# Fitting a nanobody to a DUF2384 domain

How does a binder grip a surface where oily side chains sit among charged groups and exposed backbone? Covering nonpolar atoms can pay well, but any polar group buried along the way needs a partner to replace the water it loses. That is the problem posed by the helices and loops of our target, a DUF2384 domain-containing protein from a Chloroflexota bacterium.

Target sequence: MSPATAVQSQAVRRLTQVMHDTSIDATGMARILDRDPKTVQRWLRHETEPRWEVREVVLSLNVVLERLAGVIDPASAEDWLFTPVPSLGHERPVELIRDGRARDVLNLIDALSEGVFV

Starting nanobody: EVQLQESGGGLVQAGGSLRLSCAASGSIKFIFPMGWYRQAPGKQREVVAVIAVNGRAKYVDSVKGRFTISRDNAKNTVYLQMNSLKPEDTAVYYCNVLVQGDSIYREWGKGTLVTVSS

Structure prediction before any mutation:
């Protein structure tokens, strides 16, 4: 695929914005996605696009990080993703996102947000 | 293991001002939104103001324009500037934070009394 025909996926554009907002760099994002840092860098440089299965995980991650930014310090977001959560059976949010269970993570974030406004 | 300490309460005449402070100490893994609540004699505890980590604030209608909530994330401290005080503002004021550690729970301060005389 030539650079002239490459289309920046919506998932990659949102990921770039999320990375700026959270200070997560490409190495941190690769750690979160369980991918090679070079693969993530190629997405960010618009040289490749993630396959549809990976794209769904990236989209889920974008939604999680965007919503989390309203609840905790964005600079703490990566650390939070790797921290076991008691109400999730001591699983880490990052594991749930990778396994297609981002809804459970979003429900937790919403509960944390509601607790503040109750 | 998180402890909240309020200060700044006291007796003030109507129309006066007070500034409340609340510092969080102890093992703080993540900084969550913080808030101020109050409880007047014989009444239920009610929300006064809440502030998210990004500075977005919400107020109960009865204090809008008179009270300002702010926070210092480096000190884990929340403030409530109370201007144009009215006798109906008389209450014990409590600060609050949602804590994530081995469990998720709300942590409350011990309260600081504000008395507004006519």
């Amino acid at each position: 695929m030539s650079p002239a025909t490459a289309v920046q996926s919506q998932a990659v554009r949102r990921l770039t914005q999320v990375m700026h907002d959270t200070s997560i760099d490409a190495t941190g994002m690769a750690r979160i996605l369980d991918r090679d840092p070079k693969t993530v860098q190629r997405w960010l440089r618009h040289e490749t696009e993630p396959r549809w299965e990976v794209r769904e995980v990236v989209l889920s991650l974008n939604v999680v990080l965007e919503r989390l930014a309203g609840v905790i310090d964005p600079a703490s977001a990566e650390d939070w993703l790797f921290t076991p959560v008691p109400s999730l059976g001591h699983e880490r949010p990052v594991e749930l996102i990778r396994d297609g269970r981002a809804r459970d993570v979003l429900n937790l974030i919403d509960a944390l947000s509601e607790g503040v406004f109750v | 293991e998180v402890q909240l300490q309020e200060s700044g309460g006291g007796l003030v005449q109507a129309g006066g001002s007070l500034r409340l402070s609340c510092a969080a100490s102890g093992s703080i893994k993540f900084i969550f939104p913080m808030g101020w609540y109050r409880q007047a004699p014989g009444k239920q505890r009610e929300v006064v103001a809440v502030i998210a980590v990004n500075g977005r604030a919400k107020y109960v209608d009865s204090v809008k324009g008179r009270f300002t909530i702010s926070r210092d994330n480096a000190k884990n401290t929340v403030y409530l500037q109370m201007n144009s005080l009215k006798p109906e503002d008389t209450a014990v004021y409590y600060c609050n934070v949602l804590v994530q550690g081995d469990s998720i729970y709300r942590e409350w301060g011990k309260g600081t009394l504000v008395t507004v005389s006519s």

Numbering runs sequentially along each chain, without an antibody scheme. All structures and outcomes here come from a structure prediction model, and real binding may differ. Each round edits the current lead, the best design so far, and is compared with it.

## Round 1: Lys29Ser, Phe30Ala, Pro33Phe

The starting nanobody cannot be placed reliably on the target, so its residues have no known partners. What happens if its first binding loop, CDR1, loses a charge and one aromatic ring while gaining a ring further along?

The combination is predicted to impair binding and is dropped. The placement stays uncertain, so contacts offer no explanation.

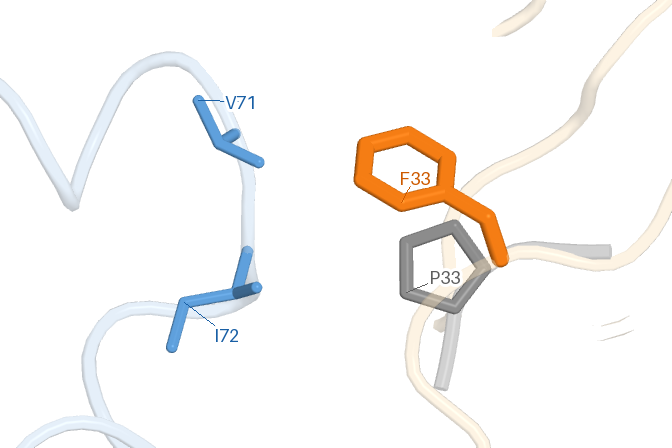
Pro33Phe near target Val71 and Ile72, with the old binder laid onto the new pose; in close-ups the old side chain is gray, the new one orange and the target's residues blue. The close-ups each come from a single predicted structure, whose polar contacts are dashed; some don't hold up in repeat predictions, and the text doesn't count them.

## Round 2: Pro33Val, Ile104Asn

Valine frees the CDR1 backbone from proline's constraint, while asparagine makes an oily CDR3 position polar. Neither old residue has a known contact. How does the pair fare?

The modelled interaction gets weaker, again without a dependable structure to show why. The start remains the current lead.

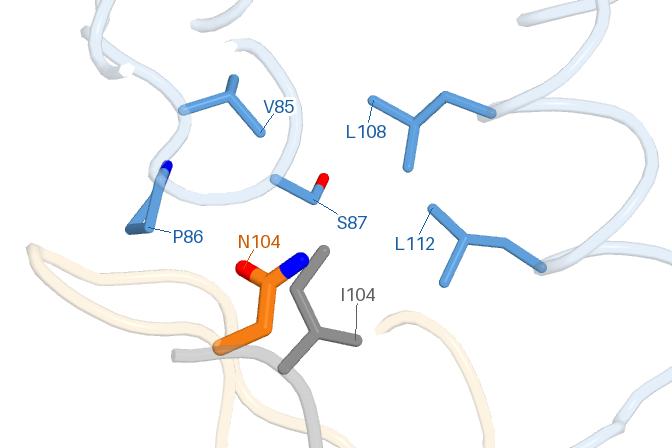
Ile104Asn with target Val85, Pro86, Ser87, Leu108 and Leu112.

## Round 3: Arg106Asn

Arg106 in CDR3 has no established partner. What comes of trading its long, charged side chain for a short, neutral amide?

Predicted binding is about the same. Asn106 forms a hydrogen bond to the backbone of target Phe117, but that brings no overall advantage, and the edit is not kept.

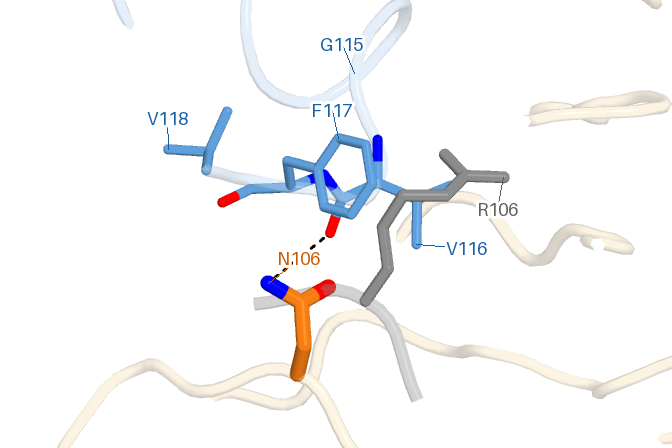
Arg106Asn with target Gly115, Val116, Phe117 and Val118.

## Round 4: Lys29Leu, Pro33Arg, Val53Glu

These edits move a positive charge along CDR1 and put a negative one in CDR2, all at positions without known contacts. Does the redistribution matter?

It is predicted to impair binding and is set aside. With the arrangement still unresolved, no single edit can be blamed.

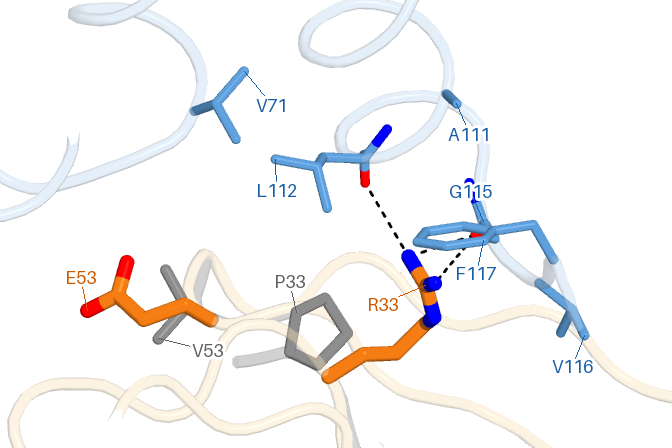
Pro33Arg and Val53Glu with target Val71, Ala111, Leu112, Gly115, Val116 and Phe117, the old binder laid onto the new pose.

## Round 5: Phe30Met, Phe32Trp, Pro33Met

Three CDR1 residues, none with a known partner, give way to two flexible methionines and a broad tryptophan. What does reshaping this nonpolar patch do?

The modelled interaction hardly changes, and the nanobody still has no trustworthy placement. The current lead stays.

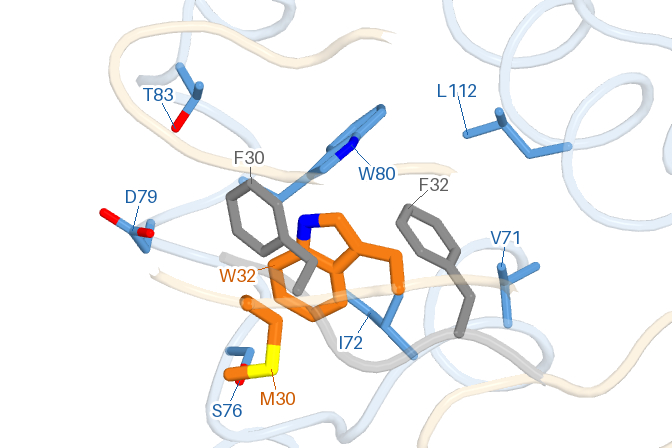
Phe32Trp and Phe30Met with target Val71, Ile72, Ser76, Asp79, Trp80, Thr83 and Leu112.

## Round 6: Lys58Asn

Lys58 in CDR2 also lacks a known contact. Will a shorter, uncharged residue make a difference?

Predicted binding holds roughly level. Asn58 rests against target Phe117, making this the second touch on that residue to bring no gain. The edit is left behind.

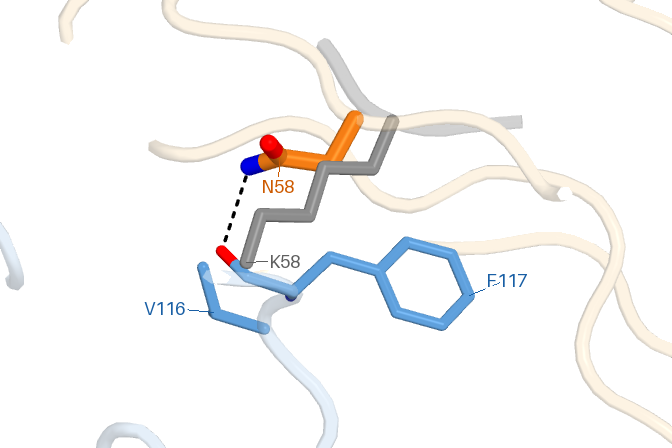
Lys58Asn with target Val116 and Phe117.

## Round 7: Phe32Ile, Pro33Arg, Asp102Tyr

In CDR1, a ring becomes a branched side chain and proline becomes arginine; in CDR3, an acid becomes an aromatic. None of the old residues has a known partner. What follows?

The set is predicted to improve binding and becomes the current lead. Ile32 meets target Val71 and Leu112. Arg33 lies against target Val116 and hydrogen-bonds to the backbone of Val118, while Tyr102 leans on target Pro86. Covering these nonpolar residues plausibly helps, although the credit cannot be divided among the edits.

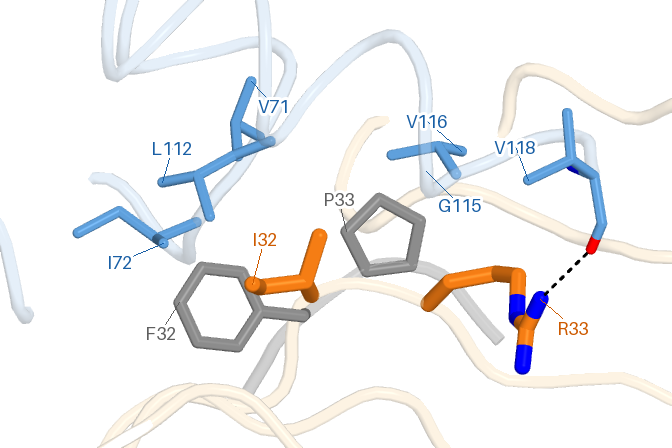
Phe32Ile and Pro33Arg with target Val71, Ile72, Leu112, Gly115, Val116 and Val118.

## Round 8: Ile32Phe, Arg33Asn

Ile32 touches target Val71 and Leu112, and Arg33 reaches Val116 and the Val118 backbone. What if the first returns to phenylalanine and the second shortens to asparagine?

The modelled interaction gets stronger, and both edits are carried forward. Phe32 keeps the same partners and adds target Ile72. Asn33 gives up the hydrogen bond but stays against Val116. Elsewhere, the binder's Val50 now meets target Val116, and its Leu98 meets target Leu112. A broader ring beside a smaller neighbour may let the nonpolar surfaces fit more closely, though neither edit is tested alone.

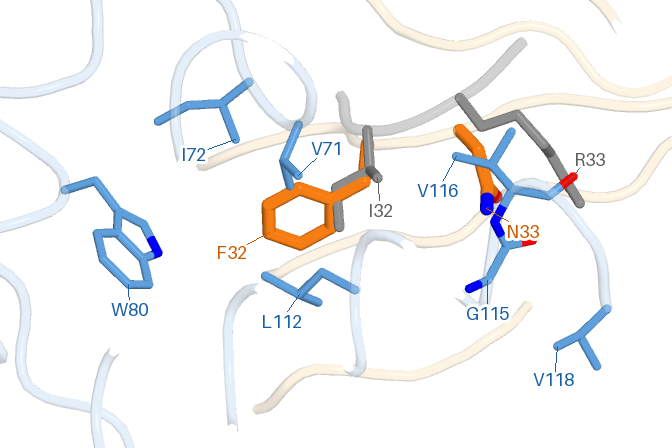
Ile32Phe and Arg33Asn with target Val71, Ile72, Trp80, Leu112, Gly115, Val116 and Val118.

## Round 9: Phe30Leu

In the current lead, Phe30 lies against target Ser76, Asp79, Trp80 and Thr83. Leucine is also hydrophobic, but smaller and branched. How does it compare?

This single edit is predicted to impair binding severely and is discarded. The nanobody no longer has a reliable placement. Oiliness alone seems insufficient here: a flat ring probably covers this stretch of helix, with its tryptophan, in a way leucine cannot.

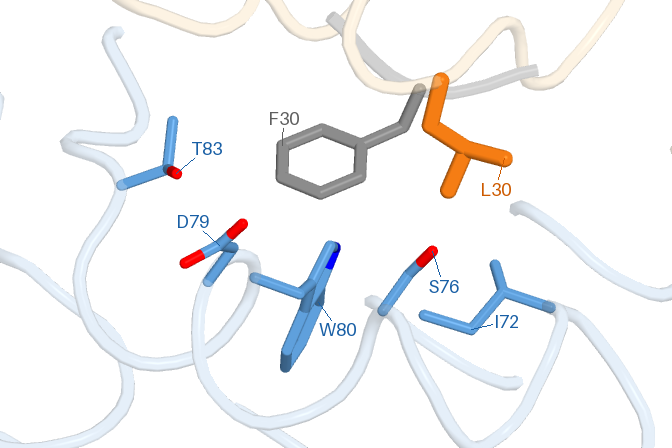
Phe30Leu with target Ile72, Ser76, Asp79, Trp80 and Thr83.

## Round 10: Gln100Leu, Tyr102Leu

In CDR3, Gln100 hydrogen-bonds to target Trp80, and Tyr102 rests on target Pro86. What do two leucines do in their place?

The modelled interaction gets much weaker and the placement becomes uncertain, so the current lead stays. Leucine's side chain cannot make glutamine's hydrogen bond, a plausible cause, but the tyrosine ring disappears in the same step.

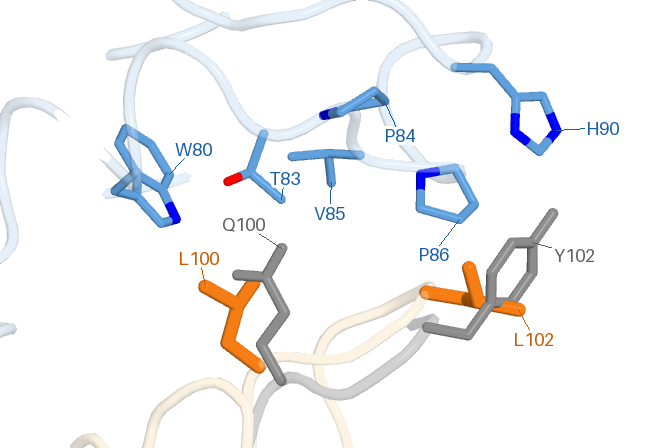
Gln100Leu and Tyr102Leu with target Trp80, Thr83, Pro84, Val85, Pro86 and His90, the variant laid onto the earlier design's pose.

## Round 11: Phe30Asn

Besides target Trp80, Phe30 touches the polar Ser76, Asp79 and Thr83. How does an amide, able to give and accept hydrogen bonds, suit those neighbours?

Predicted binding falls sharply, no dependable arrangement remains, and the edit is rejected. Asparagine is small as well as polar, so it likely leaves much of the surface under the ring uncovered.

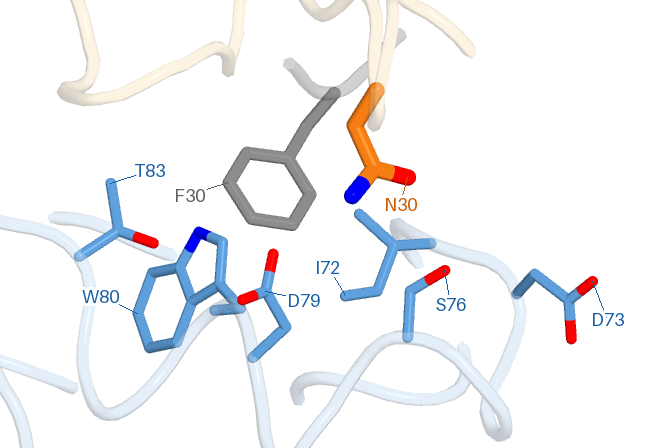
Phe30Asn with target Ile72, Asp73, Ser76, Asp79, Trp80 and Thr83.

## Round 12: Phe30Ile, Asn33Leu

Phe30 covers the patch around target Trp80, and Asn33 touches target Val116. What is the effect of branched hydrocarbon side chains at both positions?

The pair is predicted to impair binding greatly and is not kept. Once more the complex cannot be modelled with confidence. Losing Phe30 could account for this, given rounds 9 and 11, so little can be concluded about Leu33. The mild result with Met30 in round 5 is no contradiction, since that round had no established interface to lose.

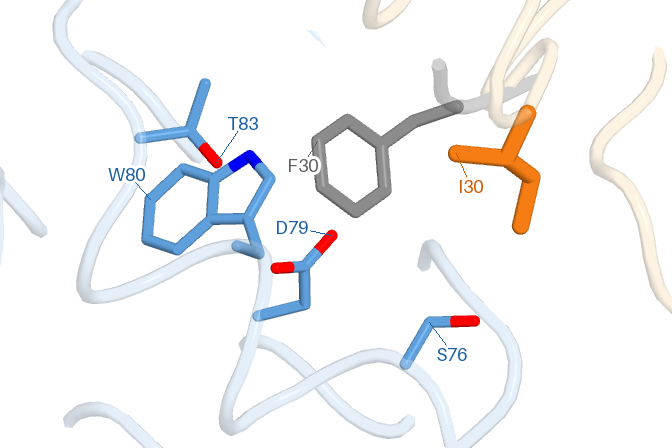
Phe30Ile with target Ser76, Asp79, Trp80 and Thr83.

## Round 13: Tyr102Glu

Tyr102 sits against target Pro86, and aromatic rings often pair well with proline. How does a charged glutamate do instead?

The modelled interaction is about as strong as before, although Glu102 only grazes Pro86. The ring appears dispensable in this design, which points toward Gln100Leu as the trouble in round 10 without proving it. The current lead keeps its tyrosine.

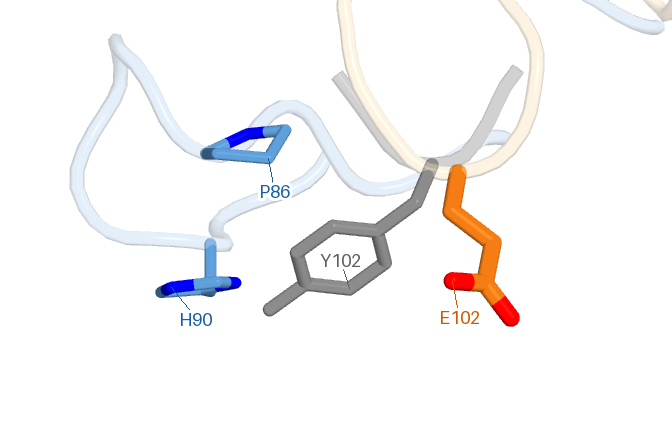
Tyr102Glu with target Pro86 and His90.

## Round 14: Tyr102Phe, Arg106Glu

Tyr102 contacts target Pro86, while Arg106 hydrogen-bonds to the backbone of target Gly115. What happens when one loses its hydroxyl and the other reverses its charge?

Little changes in predicted binding, and neither edit is adopted. Phe102 stays on Pro86; Glu106 loses the hydrogen bond and just brushes target Val116. That bond seems to contribute little, unless the two edits offset each other.

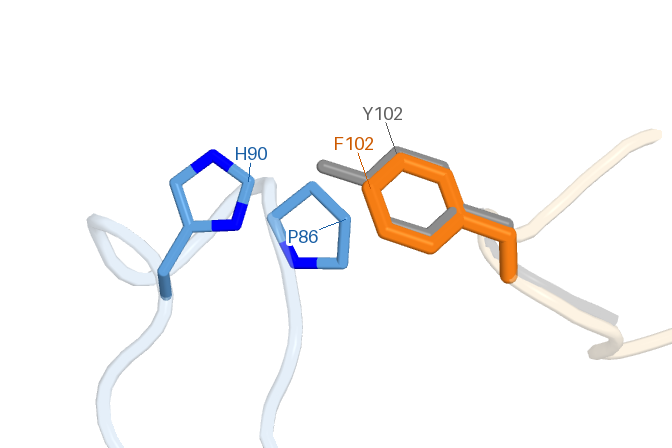
Tyr102Phe with target Pro86 and His90.

## Round 15: Val53Tyr

Val53 in CDR2 touches target Val71, Ile72 and Asp73. How does this spot respond to a much larger, aromatic side chain?

Tyrosine is predicted to improve binding, and this design becomes the current lead. Tyr53 retains those partners and extends to target Pro74. Two hydrogen bonds also appear: binder Asn33 to the backbone of target Leu112, and the backbone of binder Asn54 to that of target Gly70. Meanwhile, Tyr102 eases away from Pro86. The ring probably covers more surface and settles the neighbouring residues into better positions.

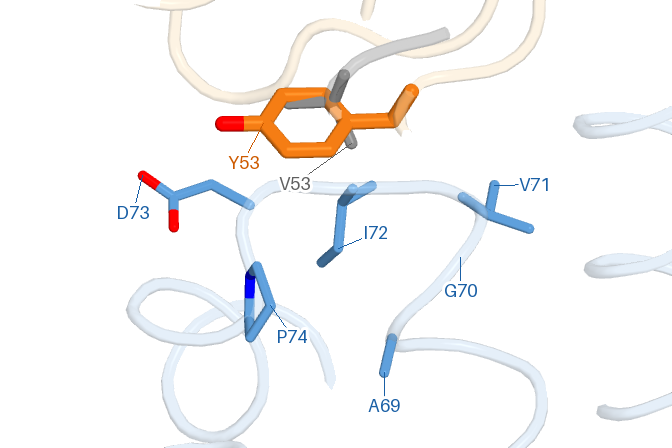
Val53Tyr with target Ala69, Gly70, Val71, Ile72, Asp73 and Pro74.

## Round 16: Tyr53Ser, Tyr102Asn, Arg106Asn

Tyr53 spans target Val71 through Pro74, Tyr102 skims Pro86 and His90, and Arg106 bonds to the Gly115 backbone. What do three small polar residues make of these positions?

The modelled interaction gets weaker, and the edits are dropped. Ser53 touches target Ile72 and hydrogen-bonds to the backbones of Ile72 and Asp73. Asn102 stays marginally in touch with Pro86, and Asn106 keeps the bond to Gly115. However, binder Asn33 loses its bond to Leu112, and Asn54 loses both its bond and its packing with Gly70. Because positions 102 and 106 tolerated earlier changes, the missing ring at 53 is the likeliest cause.

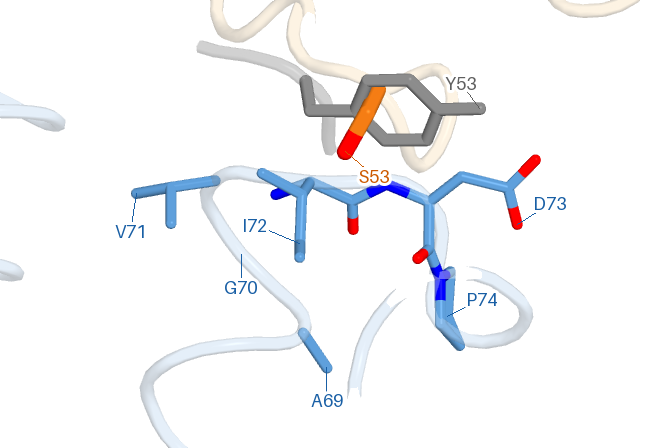
Tyr53Ser with target Ala69, Gly70, Val71, Ile72, Asp73 and Pro74.

## What this target wants from a binder

The best design is that of round 15, which differs from the start by Pro33Asn, Val53Tyr and Asp102Tyr. Its predicted binding is far stronger than the start's, and its interface is modelled with confidence.

Final nanobody: EVQLQESGGGLVQAGGSLRLSCAASGSIKFIFNMGWYRQAPGKQREVVAVIAYNGRAKYVDSVKGRFTISRDNAKNTVYLQMNSLKPEDTAVYYCNVLVQGYSIYREWGKGTLVTVSS

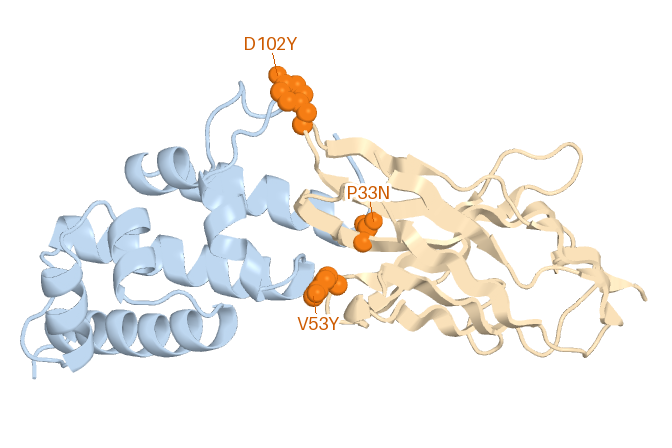
The whole final complex, with the target pale blue, the binder pale orange and the side chains that differ from the start as orange spheres.

The predictions favor three aromatic rings on the binder: Phe30 against target Ser76, Asp79, Trp80 and Thr83; Phe32 against Val71, Ile72 and Leu112; and Tyr53 along Val71 through Pro74. Single edits support positions 30 and 53, while the case for 32 rests on a paired change. The binder's Leu98 and Ile104 add nonpolar cover over target Leu112.

Around this core, the predictions favor neutral polar residues with partners: Asn33 bonding to the target's Leu112 backbone, Asn54 pairing backbones with Gly70, and probably Gln100 bonding to Trp80. Positions 102 and 106 appear tolerant, even of negative charge.

The models argue against smaller side chains at 30, whether oily or polar, and less conclusively against leucine at 100 or serine at 53. They also caution against choosing an edit merely because it adds a hydrogen bond: here, covering the target with well-fitting rings seems to matter more.